Designing a nanobody against a Rieske domain-containing protein

How can a binder grip a surface where glutamates lie among basic and nonpolar side chains? Burying a charge costs it its water, so each contact must repay that loss. A Rieske domain-containing protein from Crocinitomicaceae poses this problem. Every structure and binding outcome here is computed, not measured.

Target: MFSDKTKKYRLADSREAFLHDFPATNELAKNFPFGEVLFVKKEKEIYAFINKCPHQGQKMQGCTIENERVMCPVHNYKFSTETGRGHGLYLDFYPLEENEDGFFLCRTYFSWFGE

Starting nanobody: QVQLVESGGGLVQAGDSLRLSCAASGRTSNIKAVAWFRQAPGKEREFVAAINWITGSTYYADSVRGRFTISKDNAKNTVNLRMNSLKSEDTAIYYCAAYVRYSFVPRKDPDSYKYWGQGTQVTVSS

In silico complex, binder last:
């Protein structure tokens, strides 16, 4: 059976330290080896997803998050914040984790050898 | 679309141990974390412990660290809370709650959790 592998990317020493850098727009883009990720702060929540709409590859800055959906600002495609799915497409979301070592972005992918 | 059912509550003496279980059913693949909260009479619901459904990482309130252990049984889709060295101040209704969104939220805030069980009473007499 395949099992998932999780790679953690350090964002900051803590959630509070990470939030210190957010601009008034409540959006922050950062580059990773797998692509650019958009971080969006809404109320008490922080979302992280690939900064590339699966429709035509547009940047996601200016998106709206309402009713458990992220809406792409260009063509208004909506993707579930629970599953990443919408309109037959998939927007890649990334879980975030805070622990005693810091605040991390988590990326999960399949591995034949990692159970 | 996730159902949570707590069990294992009861009346015990100070110093005793008790094990609570939270059984999850329905769309359990959407769960990202499970937490235990408790509410004593006249108080607000407070965070007790949480487990990350994906990584297995655990988190505890300071008042229970070292006495309580949260764990996950993947085969049964259950989360257990083993409570040792119980004190009268642990008396409360204990609730399990599930977080299902791809976002980071304060784990100690009850508003972060979409699904809740009905609760199980724990009473610790001195």
């Amino acid at each position: 059976m395949f099992s998932d592998k999780t790679k953690k990317y350090r964002l900051a020493d803590s959630r509070e330290a990470f939030l210190h850098d957010f601009p008034a727009t409540n959006e922050l883009a950062k580059n990773f080896p797998f692509g650019e990720v958009l971080f969006v702060k809404k109320e008490k929540e922080i979302y992280a997803f690939i900064n590339k709409c699966p429709h035509q590859g547009q940047k996601m800055q200016g998106c709206t998050i309402e009713n458990e959906r992220v809406m792409c600002p260009v063509h208004n495609y909506k993707f579930s914040t629970e599953t990443g799915r919408g309109h037959g497409l998939y927007l890649d979301f990334y879980p975030l984790e805070e622990n005693e070592d810091g605040f991390f972005l988590c990326r999960t992918y399949f591995s034949w050898f990692g159970e | 679309q996730v159902q949570l059912v707590e069990s294992g509550g009861g009346l015990v003496q100070a110093g005793d141990s008790l094990r609570l279980s939270c059984a999850a059913s329905g769309r359990t693949s959407n769960i990202k974390a499970v937490a235990w909260f408790r509410q004593a009479p006249g108080k607000e619901r407070e965070f007790v412990a949480a487990i990350n459904w994906i990584t297995g990482s655990t988190y505890y309130a300071d008042s229970v660290r070292g006495r309580f252990t949260i764990s996950k049984d993947n085969a049964k889709n259950t989360v257990n809370l083993r409570m040792n060295s119980l004190k009268s101040e642990d008396t409360a209704i204990y609730y399990c709650a599930a977080y299902v969104r791809y976002s980071f939220v304060p784990r100690k805030d009850p508003d972060s959790y979409k699904y809740w069980g009905q609760g199980t009473q724990v009473t610790v007499s001195s």

Numbering is sequential along each chain, not by an antibody scheme. Changes are always to the binder and are judged against the template, the best design so far.

Q: In CDR3, V105 rests against target E45. What does V105->R do?

A: The design is expected to be a much weaker binder and is dropped. No reliable bound arrangement emerges, so contacts cannot explain why. A long, charged side chain may fit poorly in valine's place.

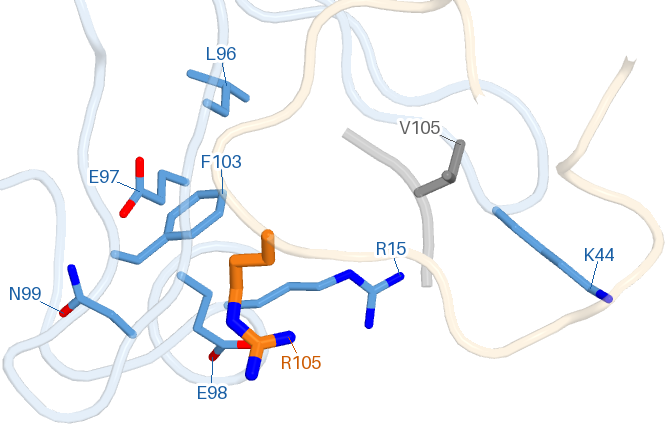
V105->R overlaid on the template's pose near target K44 and E98, with the old side chain gray, the new orange and target residues blue. In every panel, a dashed line is a polar contact in that particular model; the description keeps to bonds found in a majority of the models.

Q: R107 in CDR3 hydrogen-bonds to the backbone of target E98. How does R107->M fare?

A: This change is computed to be favorable and enters the template. Methionine makes no lasting target contact, and binder S103 loses its hydrogen bond to target E45, so the contacts leave the gain unexplained.

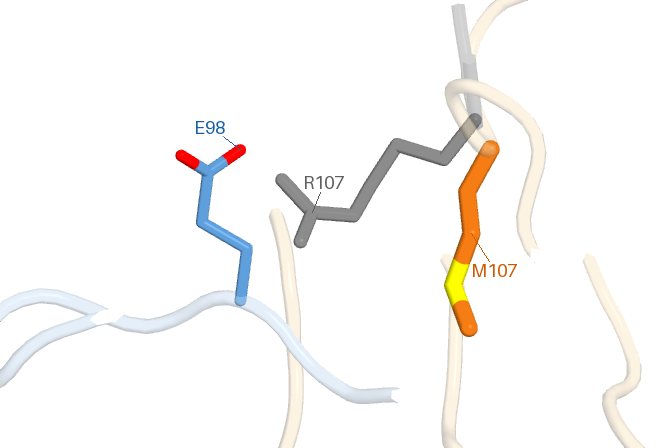
R107->M beside target E98.

Q: F104 in CDR3 nestles among target R15, I46, L96, E97, E98 and F103, pairing backbones with I46. What follows from F104->L?

A: A weaker binder is expected, so phenylalanine stays. Leucine keeps the backbone bond but packs only against target L96, E97 and F103, probably filling the pocket less fully than a ring.

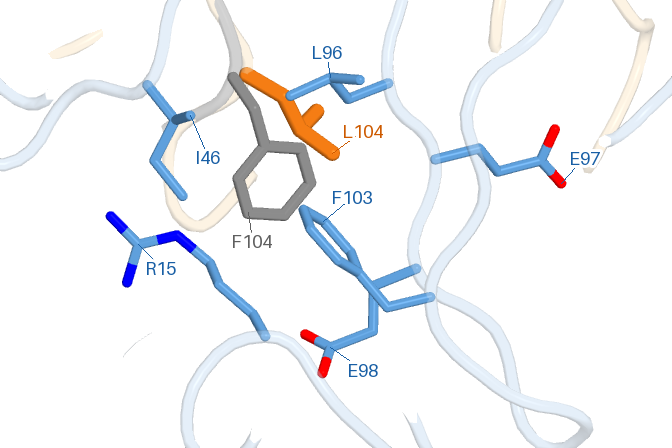
F104->L among target R15, I46, L96 and F103.

Q: V100 in CDR3 lies against target E82. Does V100->Y matter?

A: It is computed to be about neutral, and the template stands. Tyrosine still meets E82. Binder R101 gains contact with target T81 and a salt bridge to E68, while binder Y59, Y102 and K114 lose contacts with target E97, P95 and E82, respectively. These shifts may cancel.

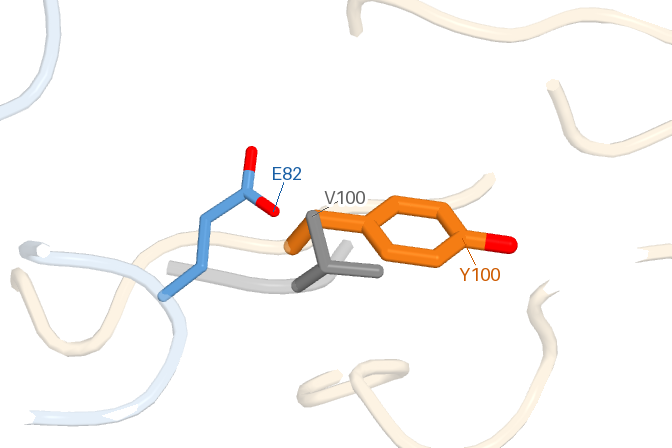
V100->Y beside target E82.

Q: F104->Y adds a hydroxyl to the ring lying against target R15, L96 and F103. What happens?

A: The design is expected to bind about as well and is not adopted. Tyrosine retains the backbone bond and most of the packing, and hydrogen-bonds to target E98. The shared ring seems to matter more than the hydroxyl.

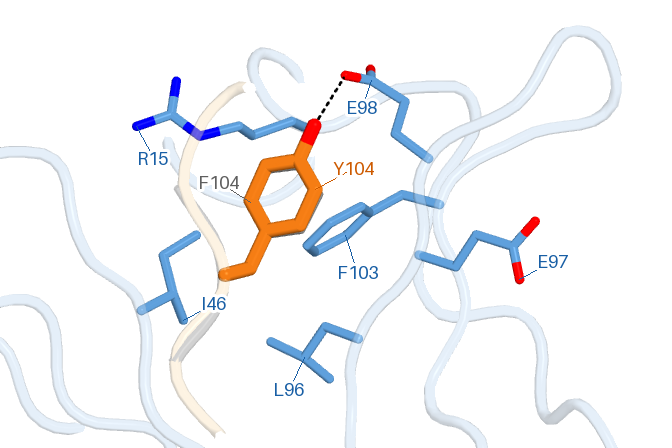
F104->Y among target R15, L96, E98 and F103.

Q: In CDR2, Y59 hydrogen-bonds to target E97 and the backbone of E98. What about Y59->E?

A: The change is computed to be unfavorable and is discarded. Glutamate finds no stable partner, plausibly because it cannot donate those bonds and is repelled by the acidic patch.

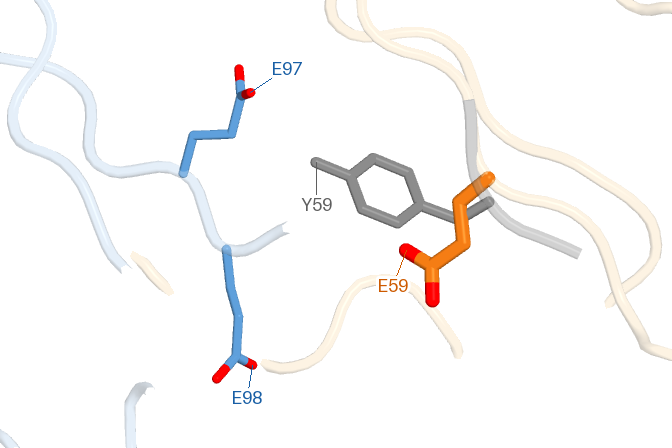
Y59->E near target E97 and E98.

Q: S103 in CDR3 sits against target E45 and Y47. How does S103->D turn out?

A: A much weaker binder is expected, and the template is unchanged. The complex cannot be modelled with confidence, though crowding a carboxylate against target E45 is a plausible cause.

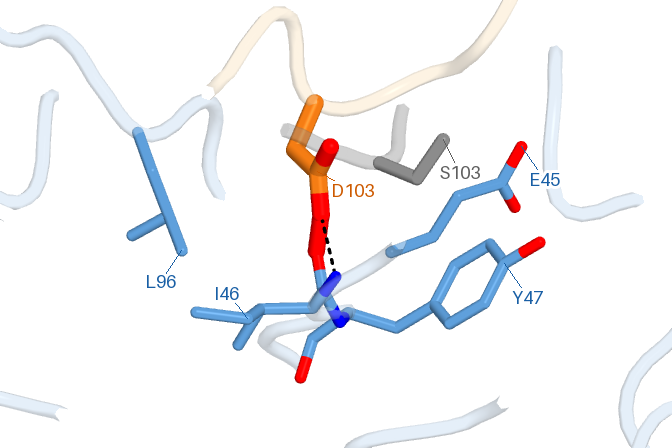
S103->D near target E45, I46, Y47 and L96.

Q: S103->G removes that same side chain from beside target E45 and Y47. What is the effect?

A: This design is expected to be a stronger binder and becomes the template. Glycine only grazes target I46 and Y47, so the benefit may come from backbone freedom or relief of crowding.

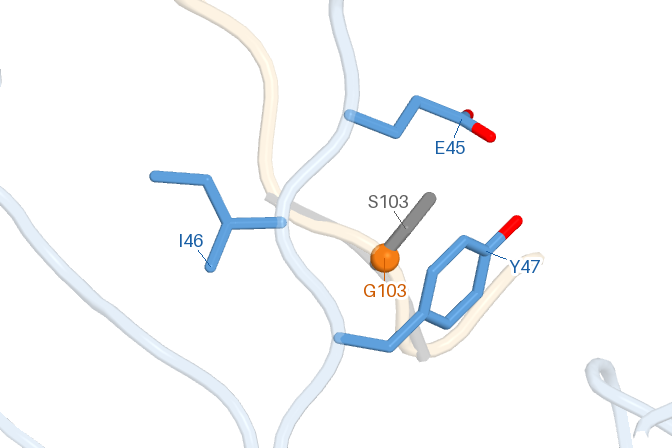
S103->G near target E45, I46 and Y47.

Q: N52 in CDR2 hydrogen-bonds to target E97, and Y99 in CDR3 brushes target E45. What do N52->T and Y99->H do together?

A: The pair is computed to be highly favorable, and both are carried forward. Threonine keeps the E97 bond, while histidine has no persistent target contact. Binder N30 gains a hydrogen bond to target E82, and binder R101 now packs against target E45. The loops may settle better, but neither change can be credited alone.

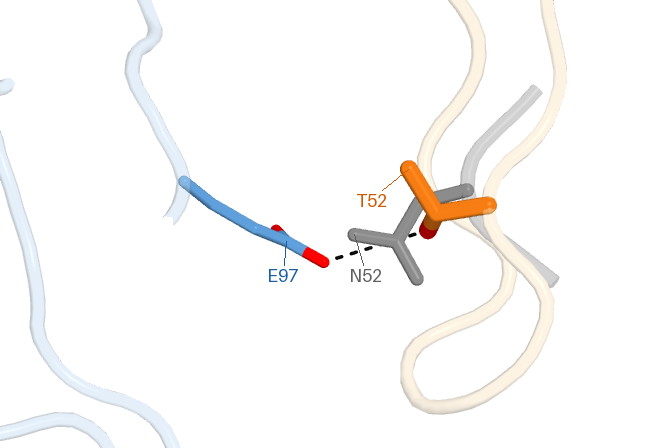
N52->T beside target E97.

Q: T55 in CDR2 touches target K8 and hydrogen-bonds to E97. Y102 in CDR3 pairs backbones with target T81 and covers E82, T83, F93 and P95. How do T55->L and Y102->D fare?

A: Together they are expected to give a weaker binder, and neither is kept. Leucine meets target E97, F104 and C106, bonding to E97 through its backbone. Aspartate lies against target F93, Y94 and P95 without the T81 bond. Binder I54 gains contacts, but binder N30, K32 and S57 lose hydrogen bonds, which may outweigh the new packing.

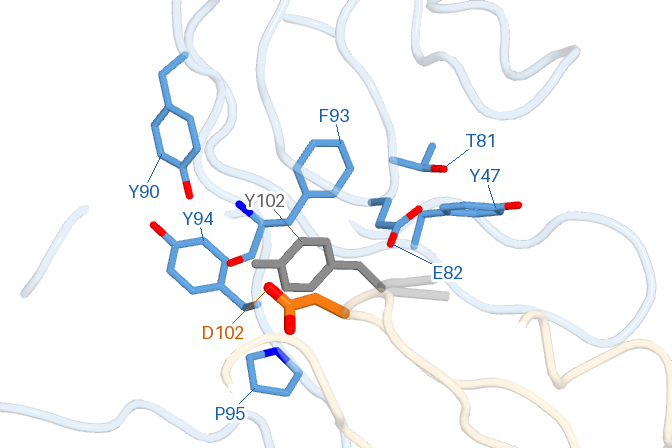
Y102->D among target T81, F93, Y94 and P95.

Q: In CDR3, R101 and D111 form salt bridges with target E45 and K44, respectively. What comes of R101->L with D111->N?

A: The combination is computed to be strongly unfavorable and is set aside. Leucine rests against target E68 and E82, asparagine loses steady contact, and binder K114 loses its bridge to target E82. Lost charge pairing is the likely cost, though each change's share is unknown.

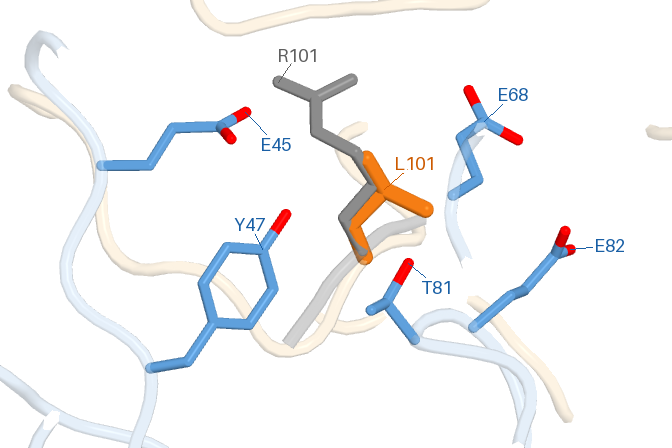
R101->L near target E45, E68 and E82.

Q: Y102 lies over target E82, T83, F93 and P95, while F104 fills the pocket at target L96 and F103. What about Y102->R with F104->T?

A: The design is expected to be a far weaker binder, so both rings stay. The backbone pairings survive. Arginine adds hydrogen bonds to target Y90 and the E82 and T83 backbones, and threonine adds them to target R15 and L96 but packs only against L96. Polar bonds apparently cannot replace the rings' combined packing.

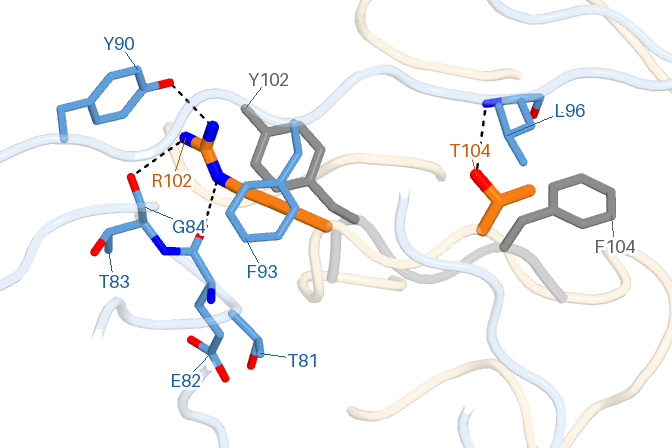
Y102->R and F104->T near target T81, E82, T83, Y90 and L96.

Q: S57 in CDR2 hydrogen-bonds to target E97. What does S57->H bring?

A: It is computed to be very unfavorable, and serine remains. Histidine instead touches target N99 and bonds to E100, while binder P106 and D111 lose contact with target R15 and K44. The larger side chain may nudge the nanobody out of position.

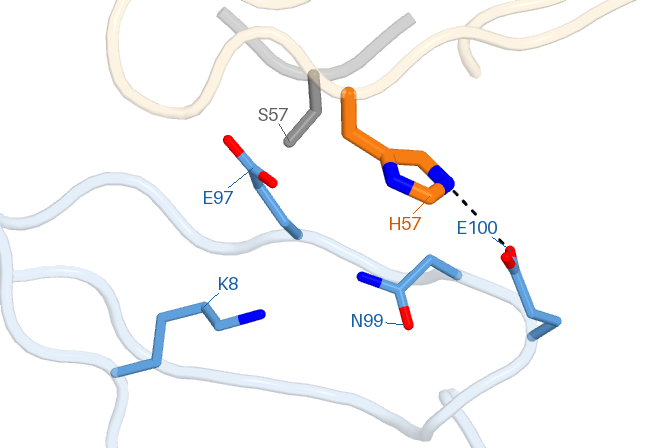
S57->H near target K8, E97, N99 and E100.

Q: F104->W enlarges the ring held by target R15, L96, E97, E98 and F103. What results?

A: A weaker binder is expected, and the template holds. Tryptophan packs against target I46 but no longer E97 or E98. Binder G103 gains backbone bonds to target Y94 and L96, yet binder N30, P106 and D111 lose contacts, suggesting that the bulk shifts the interface.

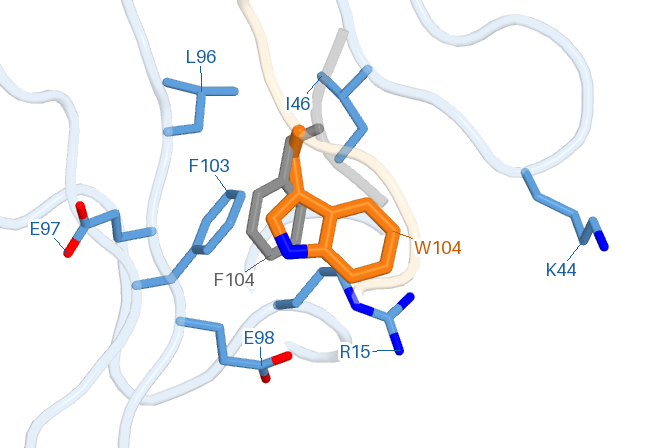
F104->W among target R15, I46, L96 and F103.

Q: T55 contacts target K8 and hydrogen-bonds to E97, and P106 in CDR3 leans on target R15. How do T55->H and P106->W turn out?

A: This pair is computed to be strongly unfavorable and is not kept. Histidine touches target T6, E97 and C106 without the hydrogen bond, and tryptophan merely skims target R15 and E98. Binder R101 and V105 stop packing against target E45. Either bulky replacement could be unseating the loops.

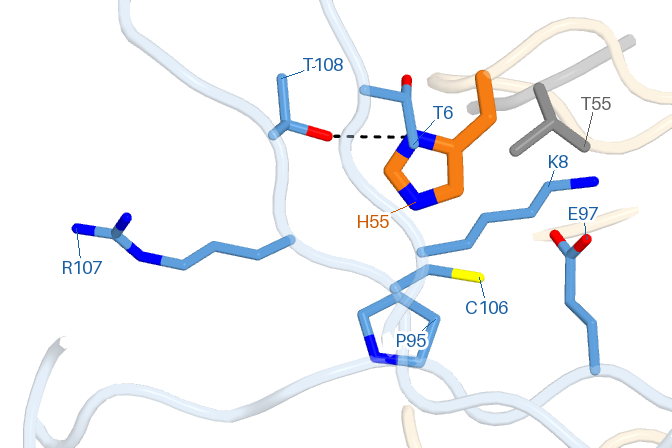
T55->H near target T6, K8, E97 and C106.

Q: F104->V puts a short, branched side chain where the ring meets target R15, L96, E97, E98 and F103. What is the outcome?

A: The change is computed to be unfavorable and is dropped. Valine keeps the backbone bond but reaches only target I46, L96 and F103, probably underfilling the pocket. Binder I54 and T55 gain backbone bonds to target E97, while binder S57, R101 and D111 lose contacts.

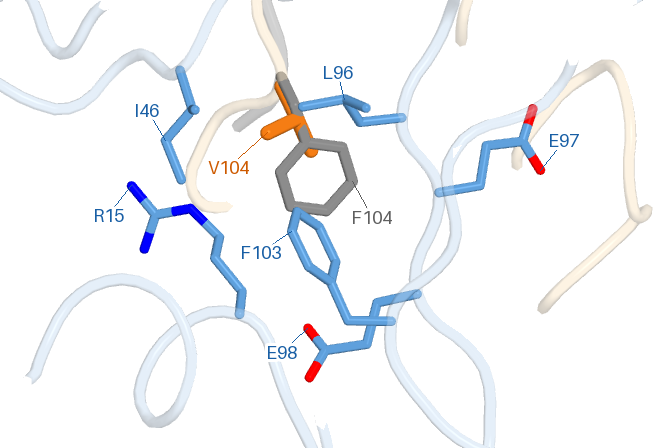
F104->V among target R15, I46, L96 and F103.

The best design overall carries N52->T, Y99->H, S103->G and R107->M, and is expected to be a much stronger binder than the starting nanobody, with a confidently modelled interface.

Final nanobody: QVQLVESGGGLVQAGDSLRLSCAASGRTSNIKAVAWFRQAPGKEREFVAAITWITGSTYYADSVRGRFTISKDNAKNTVNLRMNSLKSEDTAIYYCAAHVRYGFVPMKDPDSYKYWGQGTQVTVSS

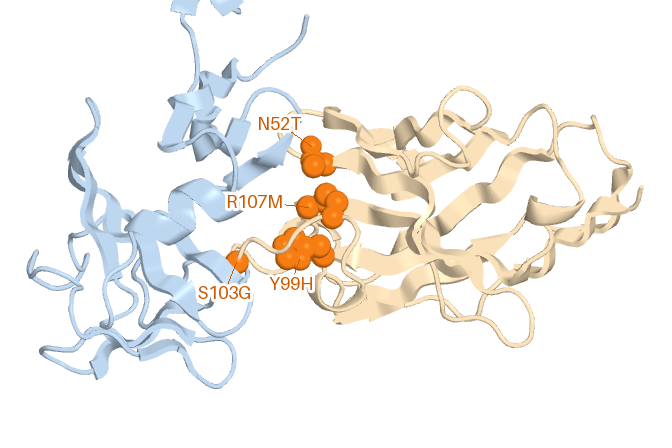
The final complex, with the target pale blue, the binder pale orange and side chains that differ from the start as orange spheres.

The predictions favor a CDR3 anchored by a six-membered aromatic ring at binder position 104, either phenylalanine or tyrosine, against target R15, L96 and F103. Beside it they favor glycine at 103 and valine over arginine at 105. Binder Y102, P106 and the salt bridges from R101 and D111 to target E45 and K44 also appear worth keeping, although that evidence comes from paired changes. Position 107 needs no direct contact.

In CDR2, the predictions favor hydroxyl donors, with T52, T55 and S57 around target E97 and Y59 at the target's E98 backbone, while CDR1's N30 and K32 bond to target E82. They disfavor acids at binder positions 59 and 103, histidine at 57, and either an aliphatic side chain or tryptophan at 104.